# Trials on a minibinder for an anti-sigma factor antagonist

The target is an anti-sigma factor antagonist from Pseudomonadota, possibly one domain of it.

Target sequence: MKHETKIDGTTVIVTFSGEIDLEHSPKAREVLLDGLDKGRSMIVDMSGVNVIDSSGVASLLEAFQLARNKGMDFYIAAITDPVFRVFKLARLETVFDIVDSVADGMDKV

Starting binder: NSPSSSARLEEALRRLRRAIQIYLEAFERYMAKRQREEEEGDEEEEELEEAEEEYRRARREFRRLFRQFMEAIERREREEEEQ

The predicted pose of the binder on its target:
Amino acid sequence: MKHETKIDGTTVIVTFSGEIDLEHSPKAREVLLDGLDKGRSMIVDMSGVNVIDSSGVASLLEAFQLARNKGMDFYIAAITDPVFRVFKLARLETVFDIVDSVADGMDKV
Amino acid sequence: NSPSSSARLEEALRRLRRAIQIYLEAFERYMAKRQREEEEGDEEEEELEEAEEEYRRARREFRRLFRQFMEAIERREREEEEQ
């Protein structure tokens, strides 16, 4: 798994690529939670993520909860088809705010 | 009394949604206690350890139920293909 954090104004954009699974989710969680201290909103670019499991979902849920507690907007952007299938089946689209692209997320923050 | 594929899936989803709620509540309690200890230098390590253990247990249960839910999905798909 690769990751990058970018700050654009008051928005933190975290980009992941590869697999967010048992091995990589501790790092993904760390990156997300540290990023929540660096801005007033967060967009998670998932365009490079092809695989997610229960550990990866757990990391995103924790980031969502912490963002909500801080009053921060939190968007998941550019979800790939295999990952979106997992989200839809588990009804996670009712938990997360999902946008088609980082640009769409930036328009909402 | 063997529940249908659809009934099994609905039960698995209910359990998963409940587990998400429990997990995030435990996470919030743990993070609040961790933050309080960092800010105040609190010596309540036992309470922090208990909150951390509860959070880890809830996370494990969420992950277990998520896998069970995905298995229920796969079972339904195999049964539909056999028909």
């Amino acid at each position: 798994m690769k990751h990058e954090t970018k700050i654009d104004g008051t928005t933190v954009i975290v980009t992941f690529s590869g697999e967010i699974d048992l091995e990589h989710s501790p790092k993904a969680r760390e990156v997300l939670l540290d990023g929540l201290d660096k801005g007033r909103s967060m967009i998670v670019d998932m365009s490079g993520v092809n695989v997610i499991d229960s550990s990866g979902v757990a990391s995103l849920l924790e980031a969502f909860q912490l963002a909500r507690n801080k009053g921060m907007d939190f968007y998941i952007a550019a979800i790939t088809d295999p990952v979106f299938r997992v989200f839809k089946l588990a009804r996670l689209e009712t938990v997360f705010d999902i946008v088609d692209s980082v640009a769409d997320g930036m328009d909402k923050v | 009394n063997s529940p249908s594929s659809s009934a099994r899936l609905e039960e698995a989803l209910r359990r998963l949604r409940r587990a998400i709620q429990i997990y995030l509540e435990a996470f919030e309690r743990y993070m609040a206690k961790r933050q309080r200890e960092e800010e105040e230098g609190d010596e309540e390590e036992e309470e922090l350890e208990e909150a951390e253990e509860e959070y880890r247990r809830a996370r494990r249960e969420f992950r277990r139920l998520f896998r069970q839910f995905m298995e229920a999905i796969e079972r339904r798909e195999r049964e539909e293909e056999e028909q």

All structures and outcomes here are computed by a prediction model, not measured.

## Trial 1: E28D and F62K

Problem: The starting binder is the first template, the best design so far. Its E28 (helix 1) hydrogen-bonds to target Q65, and F62 (helix 2) packs against target V57, A58 and L61. What do E28D and F62K do?

Solution: Computed binding goes down sharply, and no reliable pose emerges. Lysine probably suits that nonpolar patch poorly, though the shorter aspartate may also contribute.

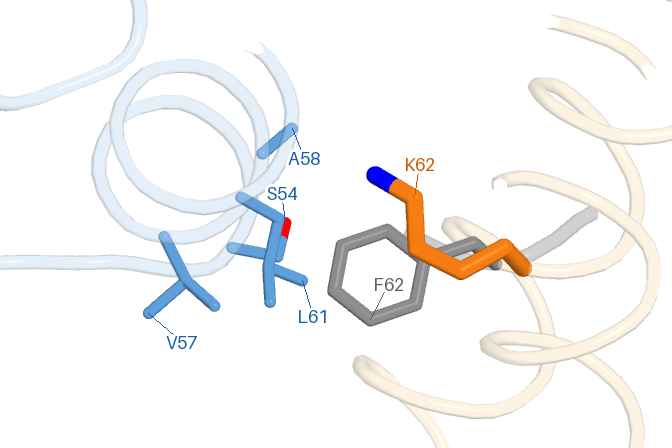
F62K near target V57, A58 and L61, with the old side chain gray, the new one orange and target residues blue. Dashes in these pictures mark polar contacts in a single prediction; a bond that most other predictions lack is treated as absent in the text.

## Trial 2: E28Q and F62N

Problem: What if the same binder residues become neutral amides, through E28Q and F62N?

Solution: The modelled interface deteriorates severely, leaving the pose uncertain. Glutamine can still hydrogen-bond, so suspicion falls on losing the large nonpolar F62.

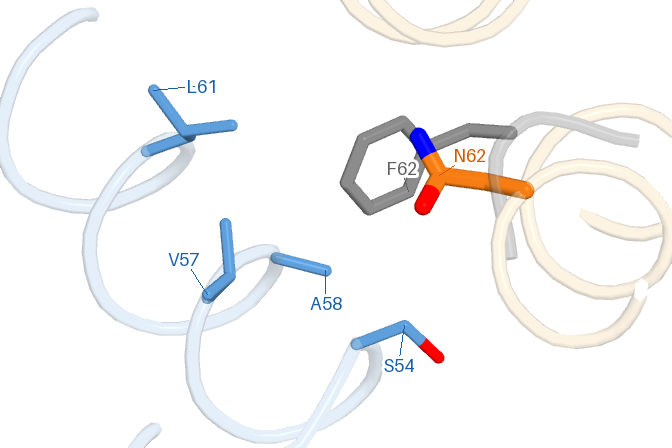
F62N beside target V57, A58 and L61.

## Trial 3: F69R

Problem: Binder F69 (helix 2) rests on target L89 and A90. Can arginine take its place?

Solution: This variant is far inferior by the score and has no dependable pose. A charged group is probably costly against these nonpolar residues.

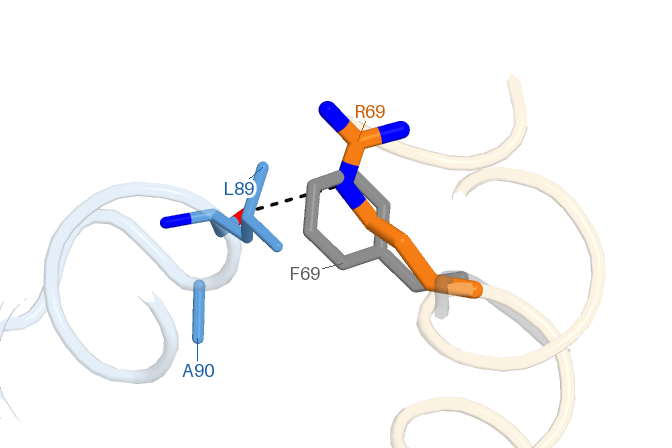
F69R with target L89 and A90.

## Trial 4: R59H and R63Y

Problem: On binder helix 2, R59 grazes target E62, while R63 packs against and hydrogen-bonds to target S54 and S55. How do R59H and R63Y fare?

Solution: Computed binding drops steeply, and the model cannot settle on a pose. Rigid rings may fail to reproduce the arginines' long polar reach, but neither replacement is tested alone.

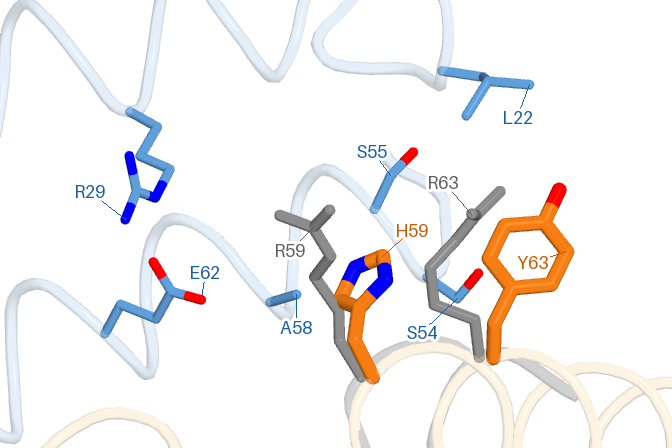
R59H and R63Y near target S54, S55 and E62.

## Trial 5: M70F

Problem: Binder M70 (helix 2) lies against target V86. What follows from M70F?

Solution: The modelled interface improves, and this design becomes the template. F70 covers target V86, L89 and A90, suggesting that the broad ring fills this hydrophobic patch better. Binder R17 gains a hydrogen bond to target A90's backbone and binder E28 packs on target N69, while binder Y23 loses its bond to target A58's backbone.

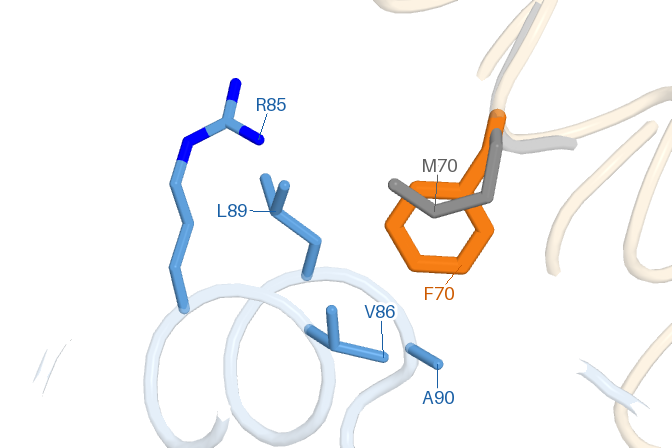
M70F against target V86, L89 and A90.

## Trial 6: A32E

Problem: Binder A32 (helix 1) makes no lasting target contact. Does A32E matter?

Solution: Computed binding is essentially unchanged, so the template stays. The glutamate also finds no steady partner, which likely explains the indifference.

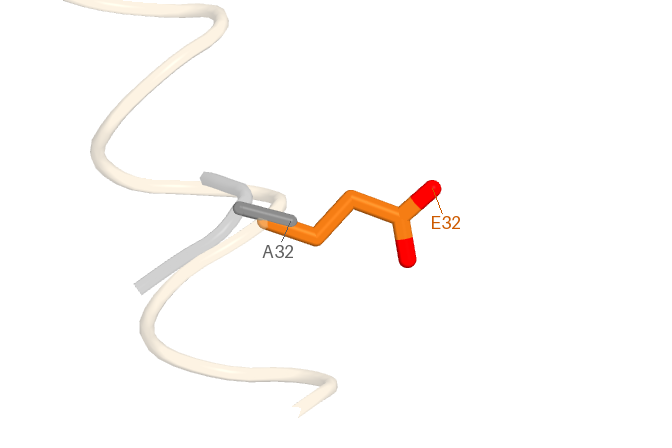
A32E, with no target residue near enough to draw.

## Trial 7: F62W and F66D

Problem: Binder F62 covers target V57, A58 and L61, and F66, a helical turn away, covers target D53, S54, V57 and V86. What happens with F62W and F66D?

Solution: The pair is far inferior by the score, with no trustworthy pose. Aspartate would put negative charge near target D53 and the valines, and tryptophan may be too bulky. Either could be responsible.

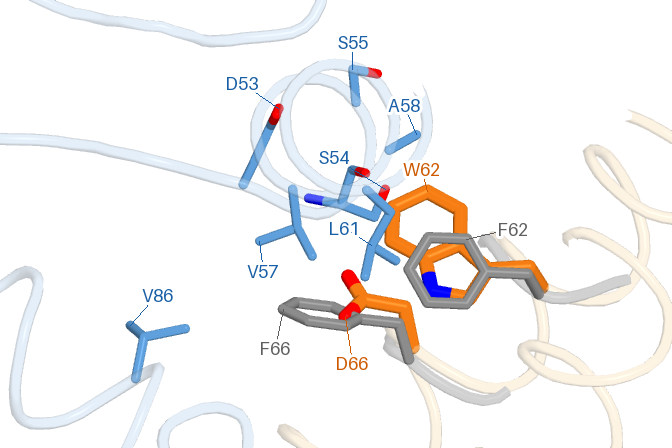
F62W and F66D laid onto the earlier design's pose, near target D53, V57, L61 and V86.

## Trial 8: L13Y and F62A

Problem: Binder L13 (helix 1) touches target A90 and R91. How does L13Y fare alongside F62A, at the position facing target V57, A58 and L61?

Solution: Computed binding falls heavily, and the pose becomes unreliable. Alanine presumably leaves the patch under F62 uncovered, while tyrosine's own effect is unknown.

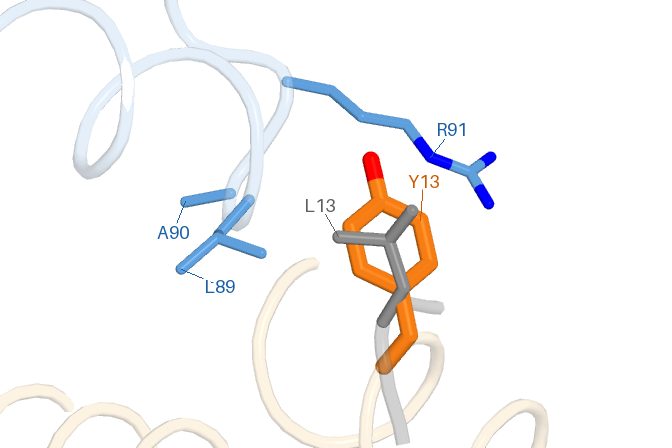
L13Y near target L89, A90 and R91.

## Trial 9: L24F and F66H

Problem: Binder L24 (helix 1) packs on target L61 and Q65, and binder F66 on target D53, S54, V57 and V86. What do L24F and F66H bring?

Solution: The modelled interface deteriorates greatly, with no convincing pose. Histidine may be too polar for the valines, or the larger F24 may crowd its neighbours.

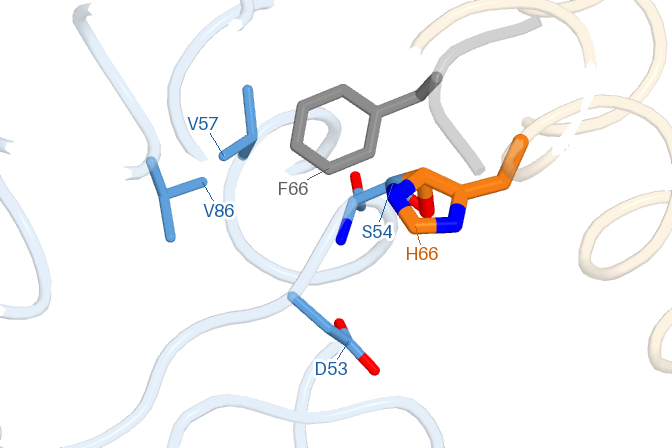
F66H among target D53, S54, V57 and V86.

## Trial 10: E28L and F69V

Problem: Binder E28 hydrogen-bonds to target Q65 and touches N69, while binder F69 sits on target L89 and A90. What is the effect of E28L and F69V?

Solution: Computed binding holds roughly level, and the template is retained. L28 packs on target Q65 and N69, whereas V69 only brushes L89 and A90. Binder E10 gains a salt bridge to target R91, but binder R17 loses its bonds to the target backbone. Gains may offset losses, and position 69 seems to tolerate a small nonpolar residue better than a charged one.

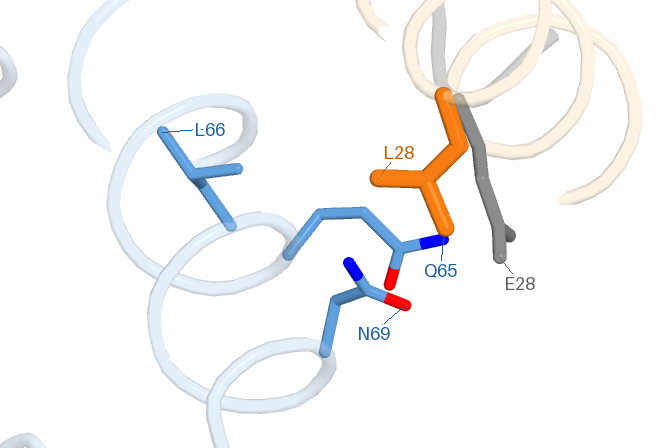
E28L beside target Q65 and N69.

## Trial 11: Y23E and F69H

Problem: Binder Y23 (helix 1) packs on target A58, L61 and E62, also hydrogen-bonding to E62. Binder F69 meets target L89 and A90. How do Y23E and F69H compare?

Solution: They are far inferior by the score, and no pose is reliable. Glutamate may repel target E62, and histidine brings polarity to a hydrophobic contact.

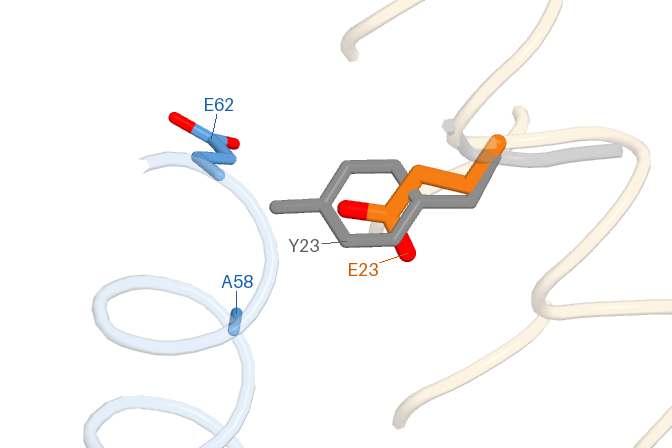
Y23E laid onto the earlier design's pose, near target A58 and E62.

## Trial 12: F70L

Problem: Binder F70 spans target V86, L89 and A90. What does F70L do?

Solution: Computed binding goes down, and F70 is kept. Leucine only skims target V86, and binder R17 loses its bond to target A90's backbone. Hydrophobicity alone seems insufficient without the ring's reach.

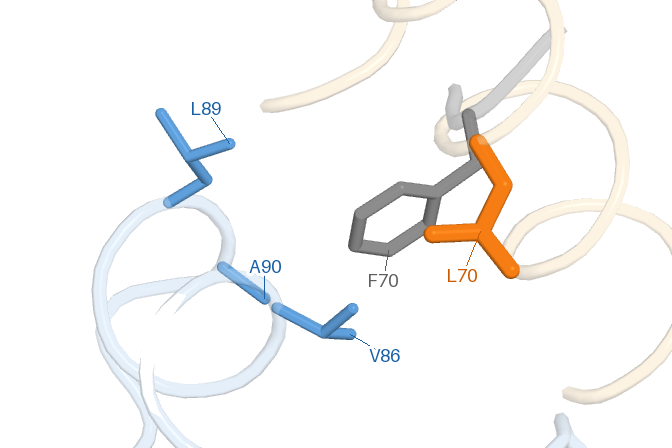
F70L with target V86, L89 and A90.

## Trial 13: E28K and R59K

Problem: Binder E28 contacts target Q65 and N69, and binder R59 lightly touches target E62. What comes of E28K and R59K?

Solution: The pair is superior by the score, and both join the template. K28 packs on target Q65. K59 forms a salt bridge with target E62, despite lying near the like-charged target R29, and binder Y55 gains a hydrogen bond to R29. These polar contacts plausibly help, but neither lysine can take sole credit.

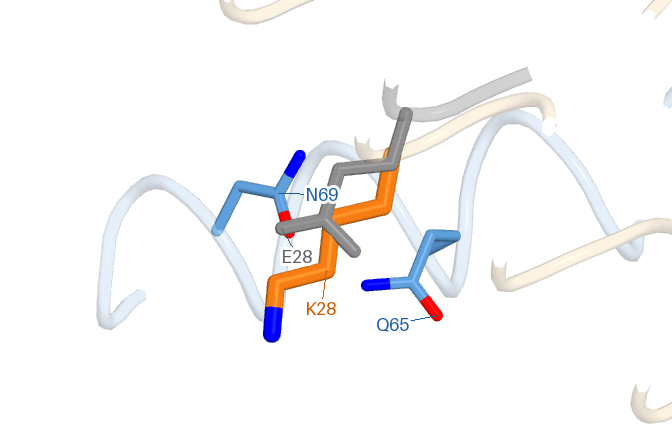
E28K near target Q65 and N69.

## Trial 14: Y23L and R67D

Problem: Binder Y23 packs on target A58, L61 and E62, hydrogen-bonding to E62 and A58's backbone. Binder R67 (helix 2) grazes target S54. What about Y23L and R67D?

Solution: The modelled interface rates about the same, and the template stands. L23 only brushes target L61, while D67 hydrogen-bonds to target S54. That bond may compensate, or tyrosine's contacts may matter less than they appear to.

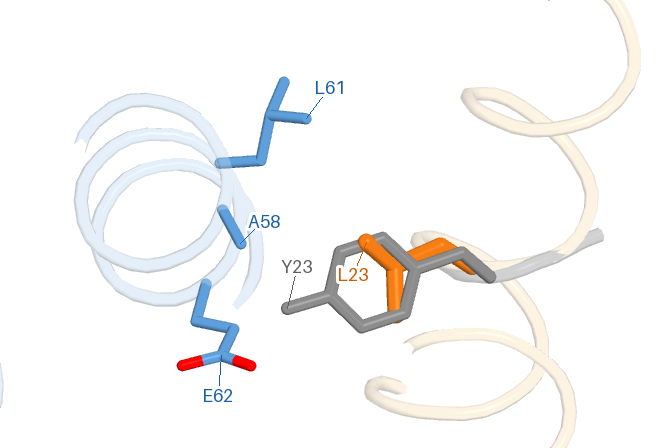
Y23L near target A58, L61 and E62.

## Trial 15: I20T and Y55E

Problem: Binder I20 (helix 1) packs on target L61. Binder Y55 (helix 2) lies against target E62 and hydrogen-bonds to it and R29. How do I20T and Y55E perform?

Solution: Computed binding goes down drastically, without a credible pose. Threonine offers L61 less nonpolar surface, and glutamate may repel E62, so either could be at fault.

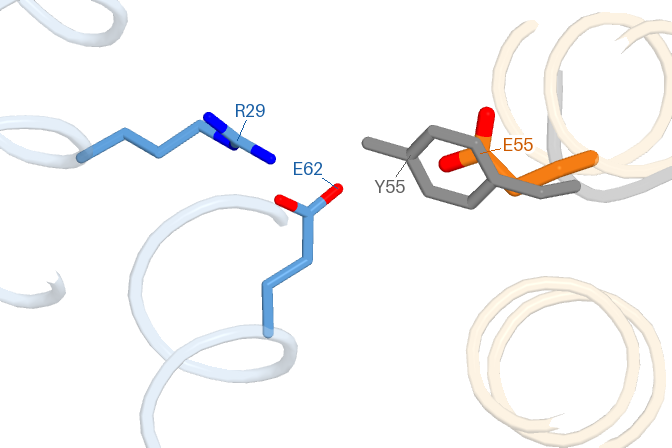
Y55E near target R29 and E62.

## Trial 16: Y23H and F27Y

Problem: Binder Y23 contacts target A58, L61 and E62, and F27, a turn along, packs on target E62 and Q65. What results from Y23H and F27Y?

Solution: The modelled interface deteriorates markedly, and its pose is uncertain. Since leucine was tolerated at 23 alongside R67D, lost hydrogen bonds alone seem an unlikely cause. Histidine's polarity or a crowded hydroxyl at 27 may be to blame.

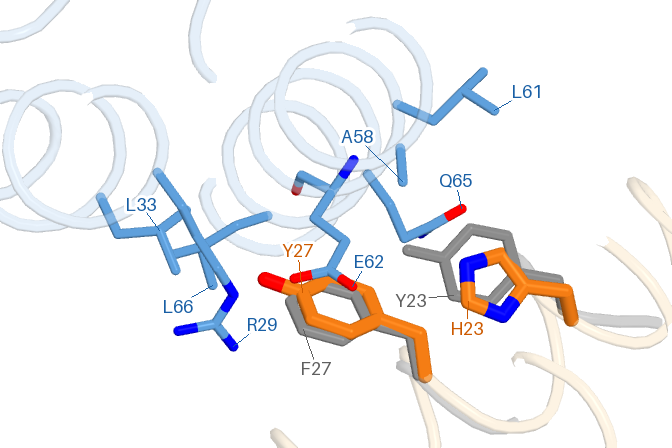
Y23H and F27Y laid onto the earlier design's pose, near target A58, L61, E62 and Q65.

## Trial 17: L24M and F70V

Problem: Binder L24 now packs on target L61 and F64, and binder F70 on target V86, L89 and A90. What do L24M and F70V change?

Solution: The variant is inferior by the score and is not adopted. M24 meets target L61 and Q65, while V70 scarcely reaches V86. Binder Y55 loses its bond to target R29, and binder F66 its contact with target D53. The result of F70L suggests that the missing ring contributes.

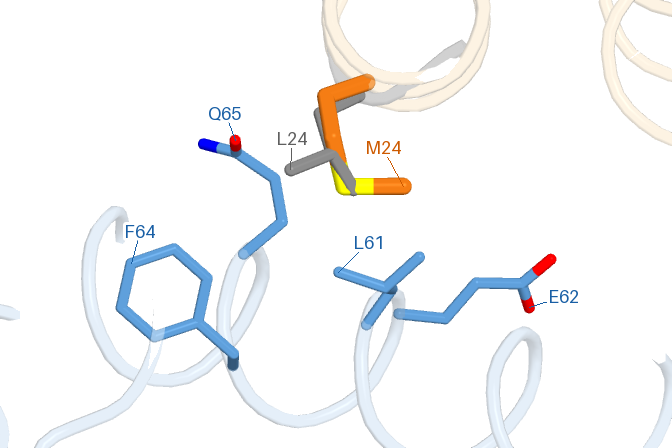
L24M near target L61, F64 and Q65.

## What this target wants from a binder

The best design comes from trial 13 and carries E28K, R59K and M70F. It is far superior to the start by the score, with a confidently predicted interface.

Final binder: NSPSSSARLEEALRRLRRAIQIYLEAFKRYMAKRQREEEEGDEEEEELEEAEEEYRRAKREFRRLFRQFFEAIERREREEEEQ

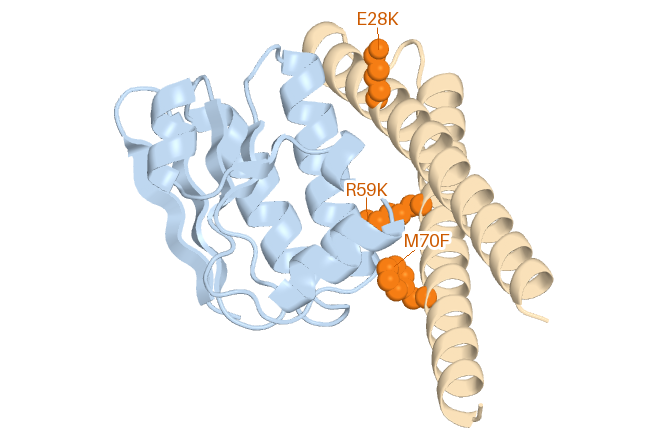
The final complex, with the target pale blue, the binder pale orange and the side chains that differ from the start as orange spheres.

The predictions favor a hydrophobic core of binder I20, L24, F62 and F66 over target V57, A58, L61, F64 and V86, although those binder positions were changed only in pairs. The clearest preference is phenylalanine at binder 70, covering target V86, L89 and A90. Binder 69 appears to need a nonpolar side chain facing target L89, and 23 seems to accept tyrosine or leucine.

Around this core, the favored design places binder Y55 and K59 at target E62, F27 and K28 at Q65, R63 at S54 and S55, L13 and R17 at R91, and E77 at R85. The predictions argue against charged or polar replacements in the core, acids facing target D53 or E62, and smaller side chains at binder 70.